Designing a minibinder against an archaeal cupin domain

The target was a cupin type-2 domain-containing protein from Archaea. Its site combined short stretches of strand with loops bearing both hydrophobic and charged side chains.

Target sequence: MVKIVSKSVEETPAAGGNKLRLLAHPAKTGNIYCQASLLRILPKHEFPSHFHPDSEDVIYILKGKATFTVGEEEFDVEQGDVIVISEGIVHSAINYSDEDVEMLVFQAPLPRFEFIK

The starting binder, a helical protein of 93 residues: GLTQGEKEGYVARLLELYEETGGSFEAIAAFLEEEFNLDELQQVMRAFQDAQQAYYDKVKAKGKRPNEEEKKMLLAFIEINQVMIYVISKMMQ

The predicted pose of the binder on its target:
Amino acid sequence: MVKIVSKSVEETPAAGGNKLRLLAHPAKTGNIYCQASLLRILPKHEFPSHFHPDSEDVIYILKGKATFTVGEEEFDVEQGDVIVISEGIVHSAINYSDEDVEMLVFQAPLPRFEFIK
Amino acid sequence: GLTQGEKEGYVARLLELYEETGGSFEAIAAFLEEEFNLDELQQVMRAFQDAQQAYYDKVKAKGKRPNEEEKKMLLAFIEINQVMIYVISKMMQ
């Protein structure tokens, strides 16, 4: 399968009370190396601190504004920004606004999750 | 803490539960919340992700796209992981 209509993919609950659409993954699209997800961070919600031991995130901000913490850096992001997060680096994102934040999360290879208390 | 044998047993149990419930997010989440505290669930998630990685590596080593049976197993792994991620984040709040 080579084309996914993203809005036809049902949202599932994600960390922090957020929502996720899994768009590309070996289980769905038969690809080998990566996954892509559409993450929606709701108003006043956070995706909590975590890391991926053996994968990178490349994140494109599709809509809205958020504050990322990546390692020891904290910065705001907005529509059109790209964030690259190396393997093993702890990160989180918070939406302080009253509107949804939407982002395309590309991960390669397939990620593991480790949460930080 | 959980022993290695207990972790392996829970990995198998979660895959069985997925089959029994047709992959019901709610049914799996209810089981996790009733069965585990946060520390135990994190241990089980690590063990489950290890099993997922081993399975994925085996599929990838074939050098071919996953077949239908492999896709079903990979789907079970990712959907169960998504439930565990959600429940862990809820327990941490």

All structures and effects were computed, with the interfaces scored and nothing measured by experiment. Each variant was built on the best design so far, the current lead, and compared with it. Substitutions always refer to the binder and came in groups, so their individual roles could only be inferred.

The first variant combined Phe48 to His, Lys71 to Met and Ile78 to Val. Phe48 had no steady contact, while in helix 4 Lys71 lay against target Ala27 and Ile78 against target Leu22 and His25. The variant was predicted to bind better and became the current lead. His48 made no steady contact, Val78 kept the same partners, and Met71 reached target Lys28 as well as Ala27. Removing a positive charge beside that lysine may have helped.

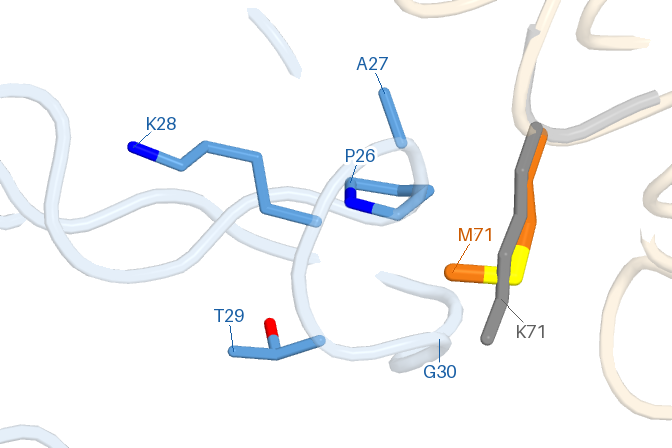
Lys71 to Met near target Ala27 and Lys28, with the old side chain gray, the new one orange and target residues blue. Dashes in these pictures mark polar contacts in a single prediction; only those that persist from model to model count as bonds in the text.

Val78 to Ile was next joined by Asn81 to Gln and Met92 to Gln. Val78 touched target Leu22 and His25, Asn81 had no steady partner, and Met92 rested on target Phe115 and Lys117. The set was predicted to be harmless but no improvement, and the lead stayed. Ile78 kept its contacts, while Gln81 and Gln92 hydrogen-bonded to the target backbone at Pro111 and Ile116, perhaps offsetting the lost methionine packing.

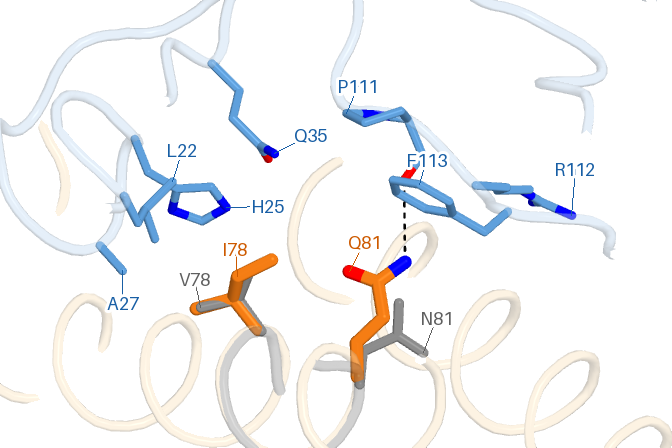
Val78 to Ile and Asn81 to Gln near target Leu22, His25 and Pro111.

Another variant carried Gln49 to Lys, Tyr56 to Phe and Leu75 to Gly. In helix 3, Gln49 hydrogen-bonded with target Arg112 and Phe113, and Tyr56 with the backbone of target Ile32; Leu75 covered target Ala27. Predicted binding was far worse. Those hydrogen bonds disappeared, although Lys49 found the backbone of target Pro111, and Gly75 only grazed Ala27. A positive charge beside Arg112 and a glycine within a helix were both plausible liabilities.

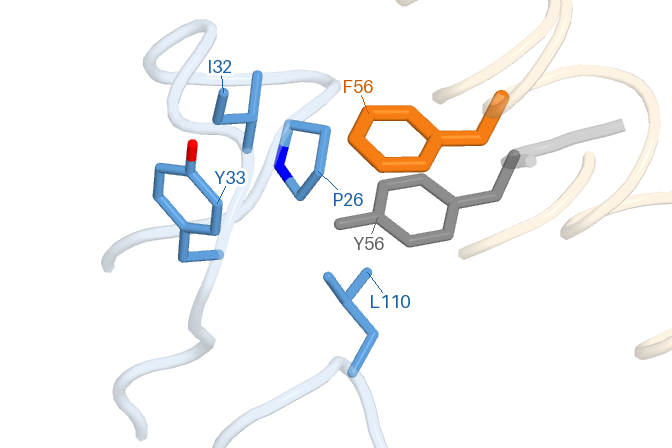
Tyr56 to Phe near target Pro26, Ile32 and Leu110.

Arg46 to Gln, Arg65 to Ser and Leu75 to Ile followed. Arg46 formed a salt bridge with target Glu114, the loop residue Arg65 bonded to the backbone of target Thr29, and Leu75 met target Ala27. This variant was far inferior by the score. Ser65 lost contact and Ile75 stayed on Ala27. Gln46 hydrogen-bonded to target Arg112 and Phe113, but these neutral bonds may not have replaced the charge pair.

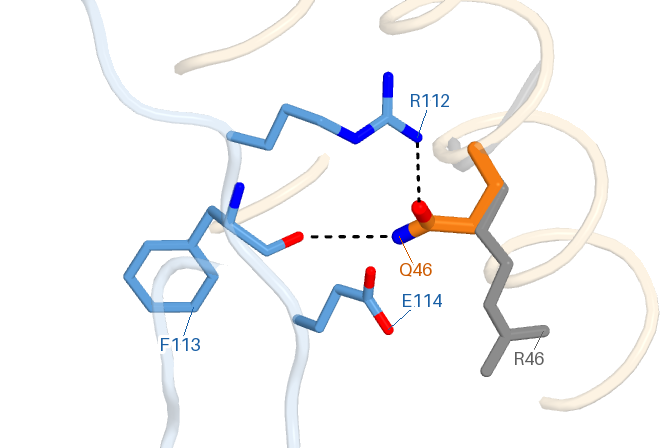
Arg46 to Gln near target Arg112, Phe113 and Glu114.

Met45 to Ile, Lys64 to Val and Val78 to Ala altered residues that respectively touched target Phe115, brushed Ile32, and lay against Leu22 and His25. Together they were predicted to be very harmful. Ile45 merely skimmed target Phe113, Val64 had no steady partner, and Ala78 no longer reached Leu22. Thinner hydrophobic packing was a likely cause.

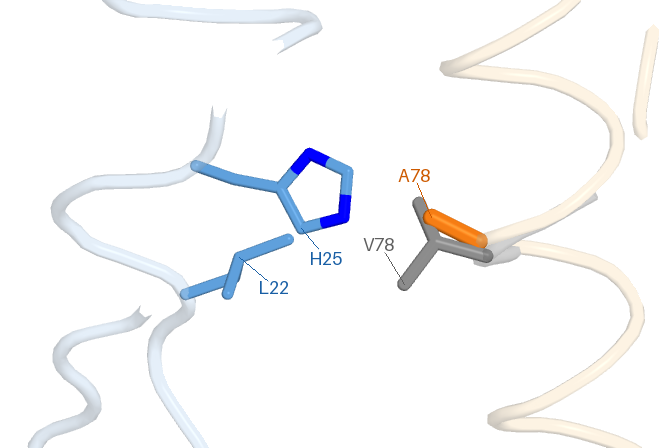
Val78 to Ala near target Leu22 and His25.

Phe25 to Tyr, in helix 2, came with Gln53 to Thr and Leu75 to Ile. Phe25 sat on target Pro13, Gln53 lightly touched target Leu110 and Arg112, and Leu75 met target Ala27. The variant was predicted to bind much worse. Tyr25 added a hydrogen bond to the Pro13 backbone and the other sites changed little, but binder Pro66, Val78 and Met92 each lost a contact. Threonine and isoleucine, which branch near the backbone, may have suited these helices poorly.

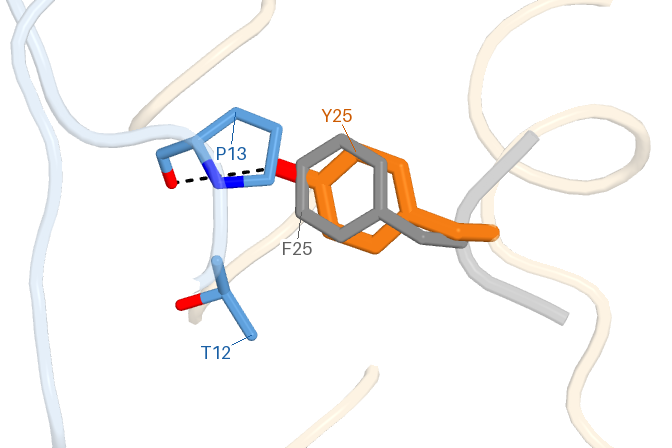
Phe25 to Tyr near target Thr12 and Pro13.

The next substitutions were Phe25 to Val, Lys60 to Gln and Tyr86 to Phe. Both aromatic residues rested on target Pro13, and Lys60 lay along target Ile32 and Tyr33. The score placed this variant far below the lead. Val25 and Phe86 still touched Pro13, whereas Gln60 only brushed Ile32. Aromatic rings stack well on proline, so losing the ring at position 25 may have mattered.

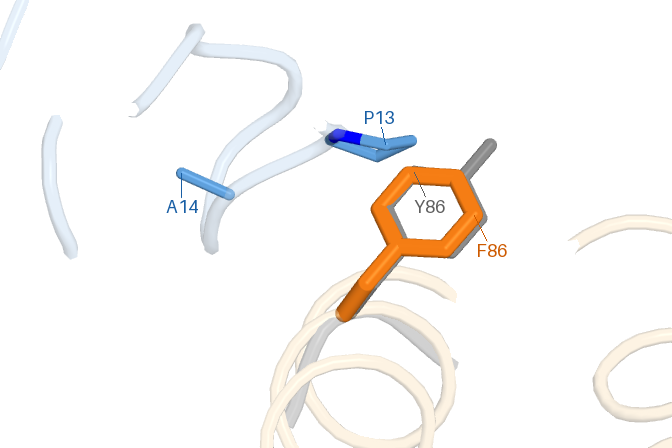
Tyr86 to Phe near target Pro13 and Ala14.

Arg46 to His, Lys60 to Gly and Met92 to Ile replaced the salt-bridge partner of target Glu114 and the side chains on target Ile32 and Tyr33 and on Phe115 and Lys117. The predicted harm was large. His46 hydrogen-bonded to Glu114, Gly60 lost contact, Ile92 kept only Phe115, and binder Gln49 lost its hydrogen bonds. Again, a largely neutral residue seemed a poor stand-in for Arg46.

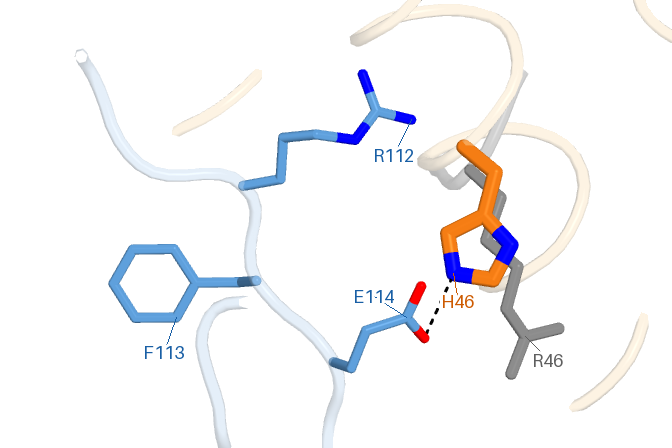
Arg46 to His near target Arg112, Phe113 and Glu114.

Met45 to Phe was tried with Ala47 to Val and Val78 to Ile. Met45 touched target Phe115, Ala47 had no steady contact, and Val78 met target Leu22 and His25. The variant was about level by the score and was not kept. Phe45 settled on target Phe113, Val47 found no partner, and Ile78 retained only His25. Small gains and losses may have cancelled.

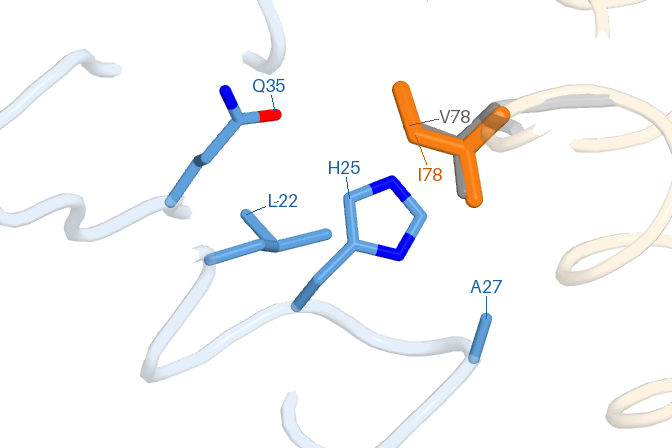
Val78 to Ile near target Leu22 and His25.

Met45 to Phe appeared again, now with Leu41 to Ala and Gln42 to Asp. Met45 lay on target Phe115, Leu41 had no steady contact, and Gln42 only grazed target Phe115 and Lys117. Superior by the score, this variant became the current lead. Asp42 formed a salt bridge with Lys117, Phe45 lay against target Phe113, and Ala41 made no steady contact. Because Phe45 had brought no net gain in different company, the new charge pair was a plausible contributor, though it was never isolated.

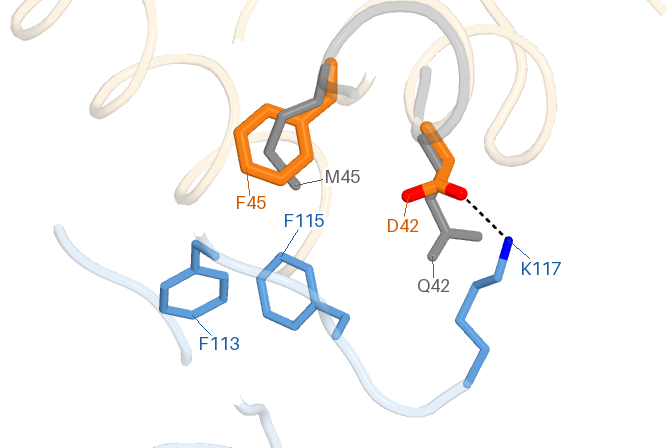
Met45 to Phe and Gln42 to Asp near target Phe113, Phe115 and Lys117.

On this lead came Lys64 to Glu, Val78 to Phe and Met92 to Asp. Lys64 brushed target Ile32, Val78 met target Leu22 and His25, and Met92 covered target Phe115 and Lys117. Binding was predicted to be much worse. Glu64 and Phe78 kept the same neighbours, but Asp92 only skimmed target Ile116. A short, charged side chain probably suited the Phe115 surface poorly, and the ring at position 78 may have been too bulky.

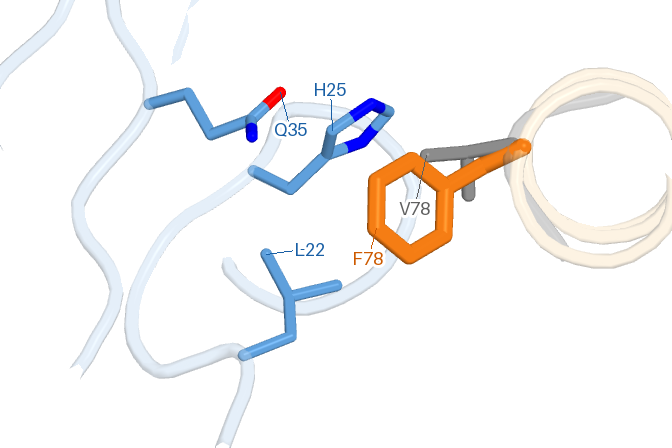
Val78 to Phe near target Leu22, His25 and Gln35.

Arg65 to Phe, Leu75 to His and Ile85 to Arg changed the residues at target Thr29 and Gly30, at Ala27, and at Phe113 and Phe115, respectively. The result was far inferior by the score. Phe65 kept only Gly30, His75 traded packing for a hydrogen bond to the Ala27 backbone, and Arg85 lost Phe115. Placing a charge against the target's aromatic patch was probably costly.

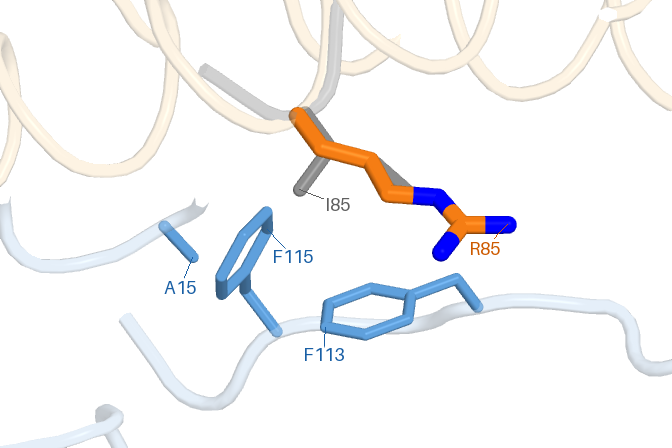
Ile85 to Arg near target Ala15, Phe113 and Phe115.

A further variant held Phe25 to Glu, Phe45 to Tyr and Gly63 to Met. Phe25 covered target Thr12 and Pro13, Phe45 met target Phe113, and Gly63 lightly touched target Ile32. The combination was predicted to be strongly harmful. Tyr45 added a hydrogen bond to the Phe113 backbone and Met63 gained nothing. Glu25 lost Pro13, and binder Ile88 and Ser89 lost target Phe115, suggesting that nonpolar packing had suffered.

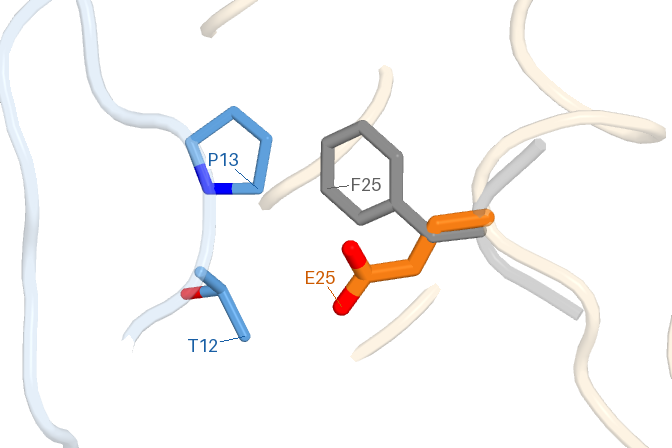
Phe25 to Glu near target Thr12 and Pro13.

Phe25 to Tyr was then paired with Gln49 to Leu and Leu75 to Asp. Phe25 lay on target Thr12 and Pro13, Gln49 hydrogen-bonded with target Arg112 and Phe113, and Leu75 covered target Ala27. This variant was predicted to bind far worse. Tyr25 kept its partners, but Leu49 lost the hydrogen bonds, and Asp75 exchanged Ala27 for a salt bridge with target Lys28. The added charge pair apparently could not repay those losses.

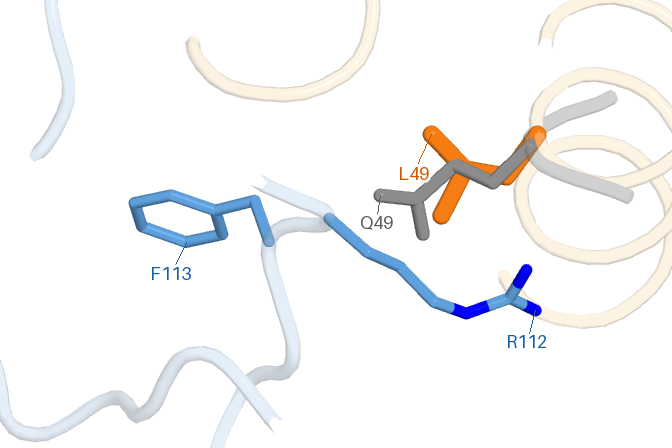
Gln49 to Leu near target Arg112 and Phe113.

Gln53 to Ile, Tyr56 to Ile and Val78 to Trp came next. Gln53 grazed target Leu110 and Arg112, Tyr56 touched Leu110 and bonded to the target backbone at Ile32 and Tyr33, and Val78 met target Leu22 and His25. By the score, the variant was inferior. Ile53 packed against Arg112, Ile56 kept only Leu110, and Trp78 extended to target Leu20. The added contact may not have offset crowding at position 78 or the missing ring at 56.

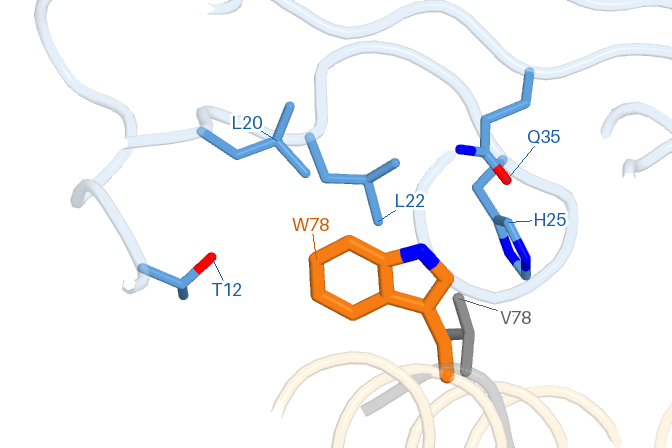
Val78 to Trp near target Leu20, Leu22 and His25.

Tyr56 to Ala, Leu75 to Met and Ile85 to Val replaced the side chains at target Ile32, Tyr33 and Leu110, at Ala27, and at Phe113 and Phe115. They were predicted to be harmful. Met75 and Val85 kept their partners, and Val85 added target Ala15. Ala56 lost all steady contact, making the absent ring the likeliest cause.

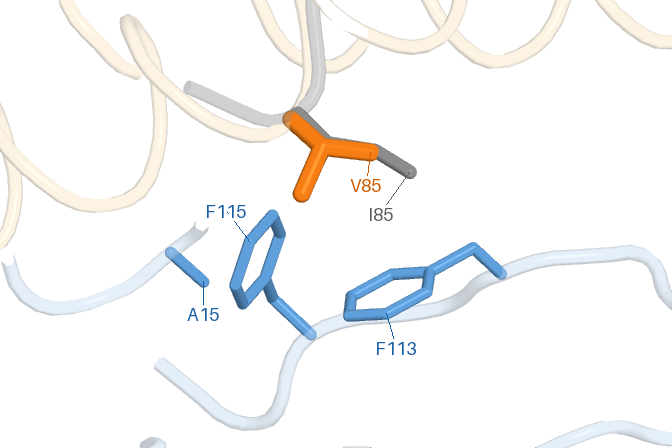
Ile85 to Val near target Ala15, Phe113 and Phe115.

Asp50 to Gln accompanied Arg65 to Tyr and Val78 to His. Asp50 formed a salt bridge with target Arg112, Arg65 met target Thr29 and Gly30, and Val78 touched target Leu22 and His25. A much worse binder was predicted. Gln50 had no steady contact, Tyr65 shifted to target Asn31 and Ile32, and His78 kept its neighbours. The broken salt bridge and a polar ring beside Leu22 could each have contributed.

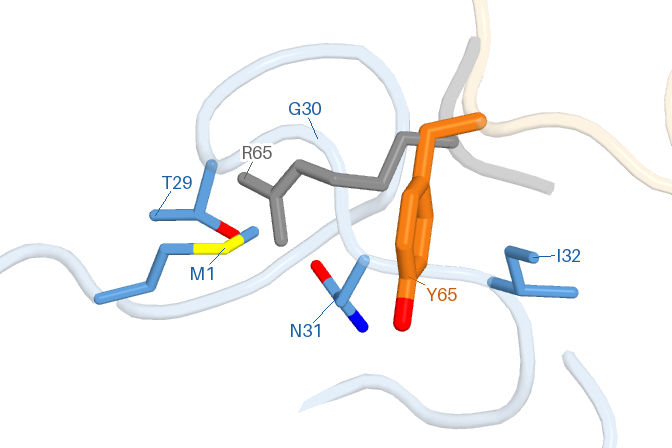
Arg65 to Tyr near target Thr29, Gly30, Asn31 and Ile32.

Arg65 to Gln, Ile88 to Leu and Met92 to Thr were also combined. Arg65 bonded to the backbone of target Thr29, Ile88 and Met92 shared target Phe115, and Met92 also reached target Lys117. Predicted binding was worse. Leu88 stayed on Phe115, but Gln65 only brushed target Gly30 and Thr92 lost contact. Threonine was probably too short to reach the target.

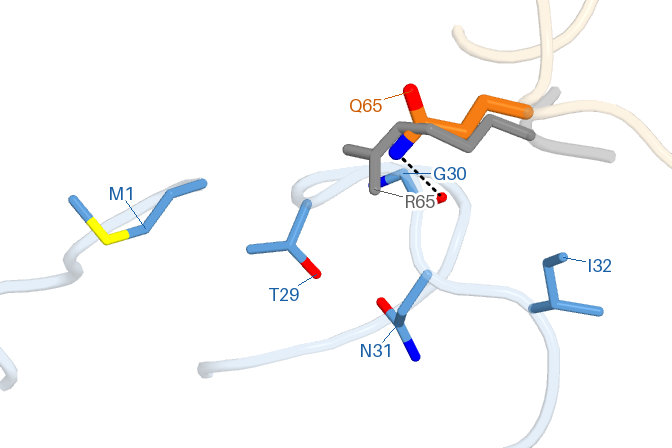
Arg65 to Gln near target Thr29 and Gly30.

Tyr56 to Phe, Lys60 to Leu and Arg65 to Ser changed the residues bonded to the target backbone at Ile32 and Tyr33, resting on Tyr33, and bonded to Thr29, respectively. The set was predicted to be harmless, without displacing the lead. Phe56 lay against target His25 and Leu110, Leu60 reached target Pro26, and Ser65 bonded to the backbone of target Gly30. Phe56 and Ser65 were thus tolerable here, which suggested that their companions explained much of the earlier losses.

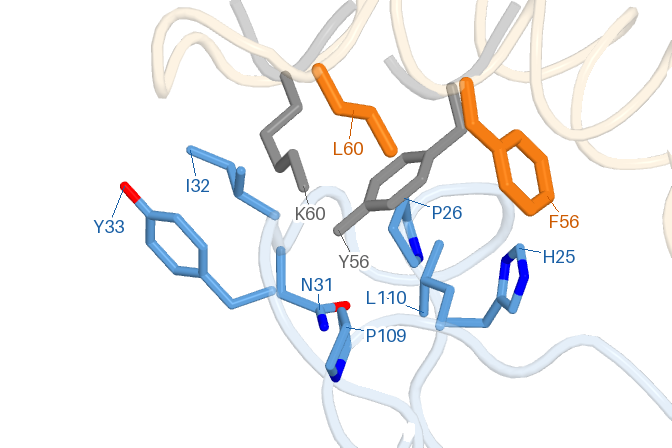
Tyr56 to Phe and Lys60 to Leu near target His25, Pro26, Tyr33 and Leu110.

The best design overall carried Phe48 to His, Lys71 to Met and Ile78 to Val, together with Leu41 to Ala, Gln42 to Asp and Met45 to Phe. It was predicted to bind better than the starting design, with a confidently modelled interface.

Final sequence: GLTQGEKEGYVARLLELYEETGGSFEAIAAFLEEEFNLDEADQVFRAHQDAQQAYYDKVKAKGKRPNEEEMKMLLAFVEINQVMIYVISKMMQ

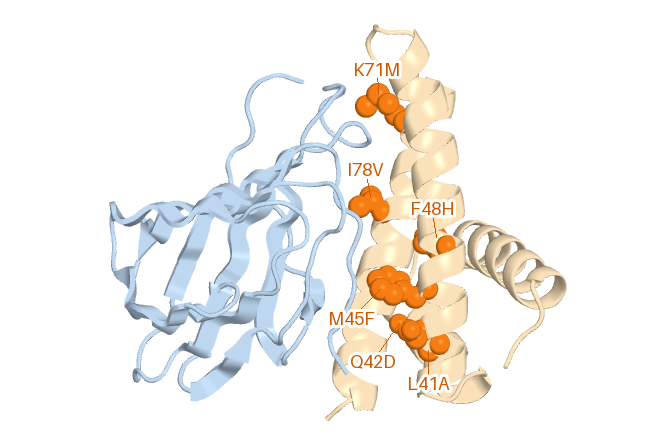
The whole final complex, with the target pale blue, the binder pale orange and side chains that differ from the start as orange spheres.

The predictions favored complementary charges along helix 3: Asp42, Arg46 and Asp50 facing target Lys117, Glu114 and Arg112, with Gln49 hydrogen-bonding to the same loop. They favored hydrophobic cover for target Phe113 and Phe115 from binder Phe45, Ile85, Ile88 and Met92, although glutamine was tolerated at 92. Elsewhere, the preferred side chains were Phe25 and Tyr86 on target Pro13, an aromatic ring at 56 beside target Leu110, Met71 and Leu75 over target Ala27, and valine or isoleucine at 78 against target Leu22 and His25. Binder positions 60 and 65 allowed some alternatives.

Since substitutions came in groups, the cautions apply to patterns. The predictions disfavored variants that replaced Phe25, Arg46, Gln49, Asp50 or Leu75, put alanine or a ring at 78, or brought charge onto the target's aromatic patch. New hydrogen bonds or salt bridges generally brought no predicted gain when existing packing was lost along with them.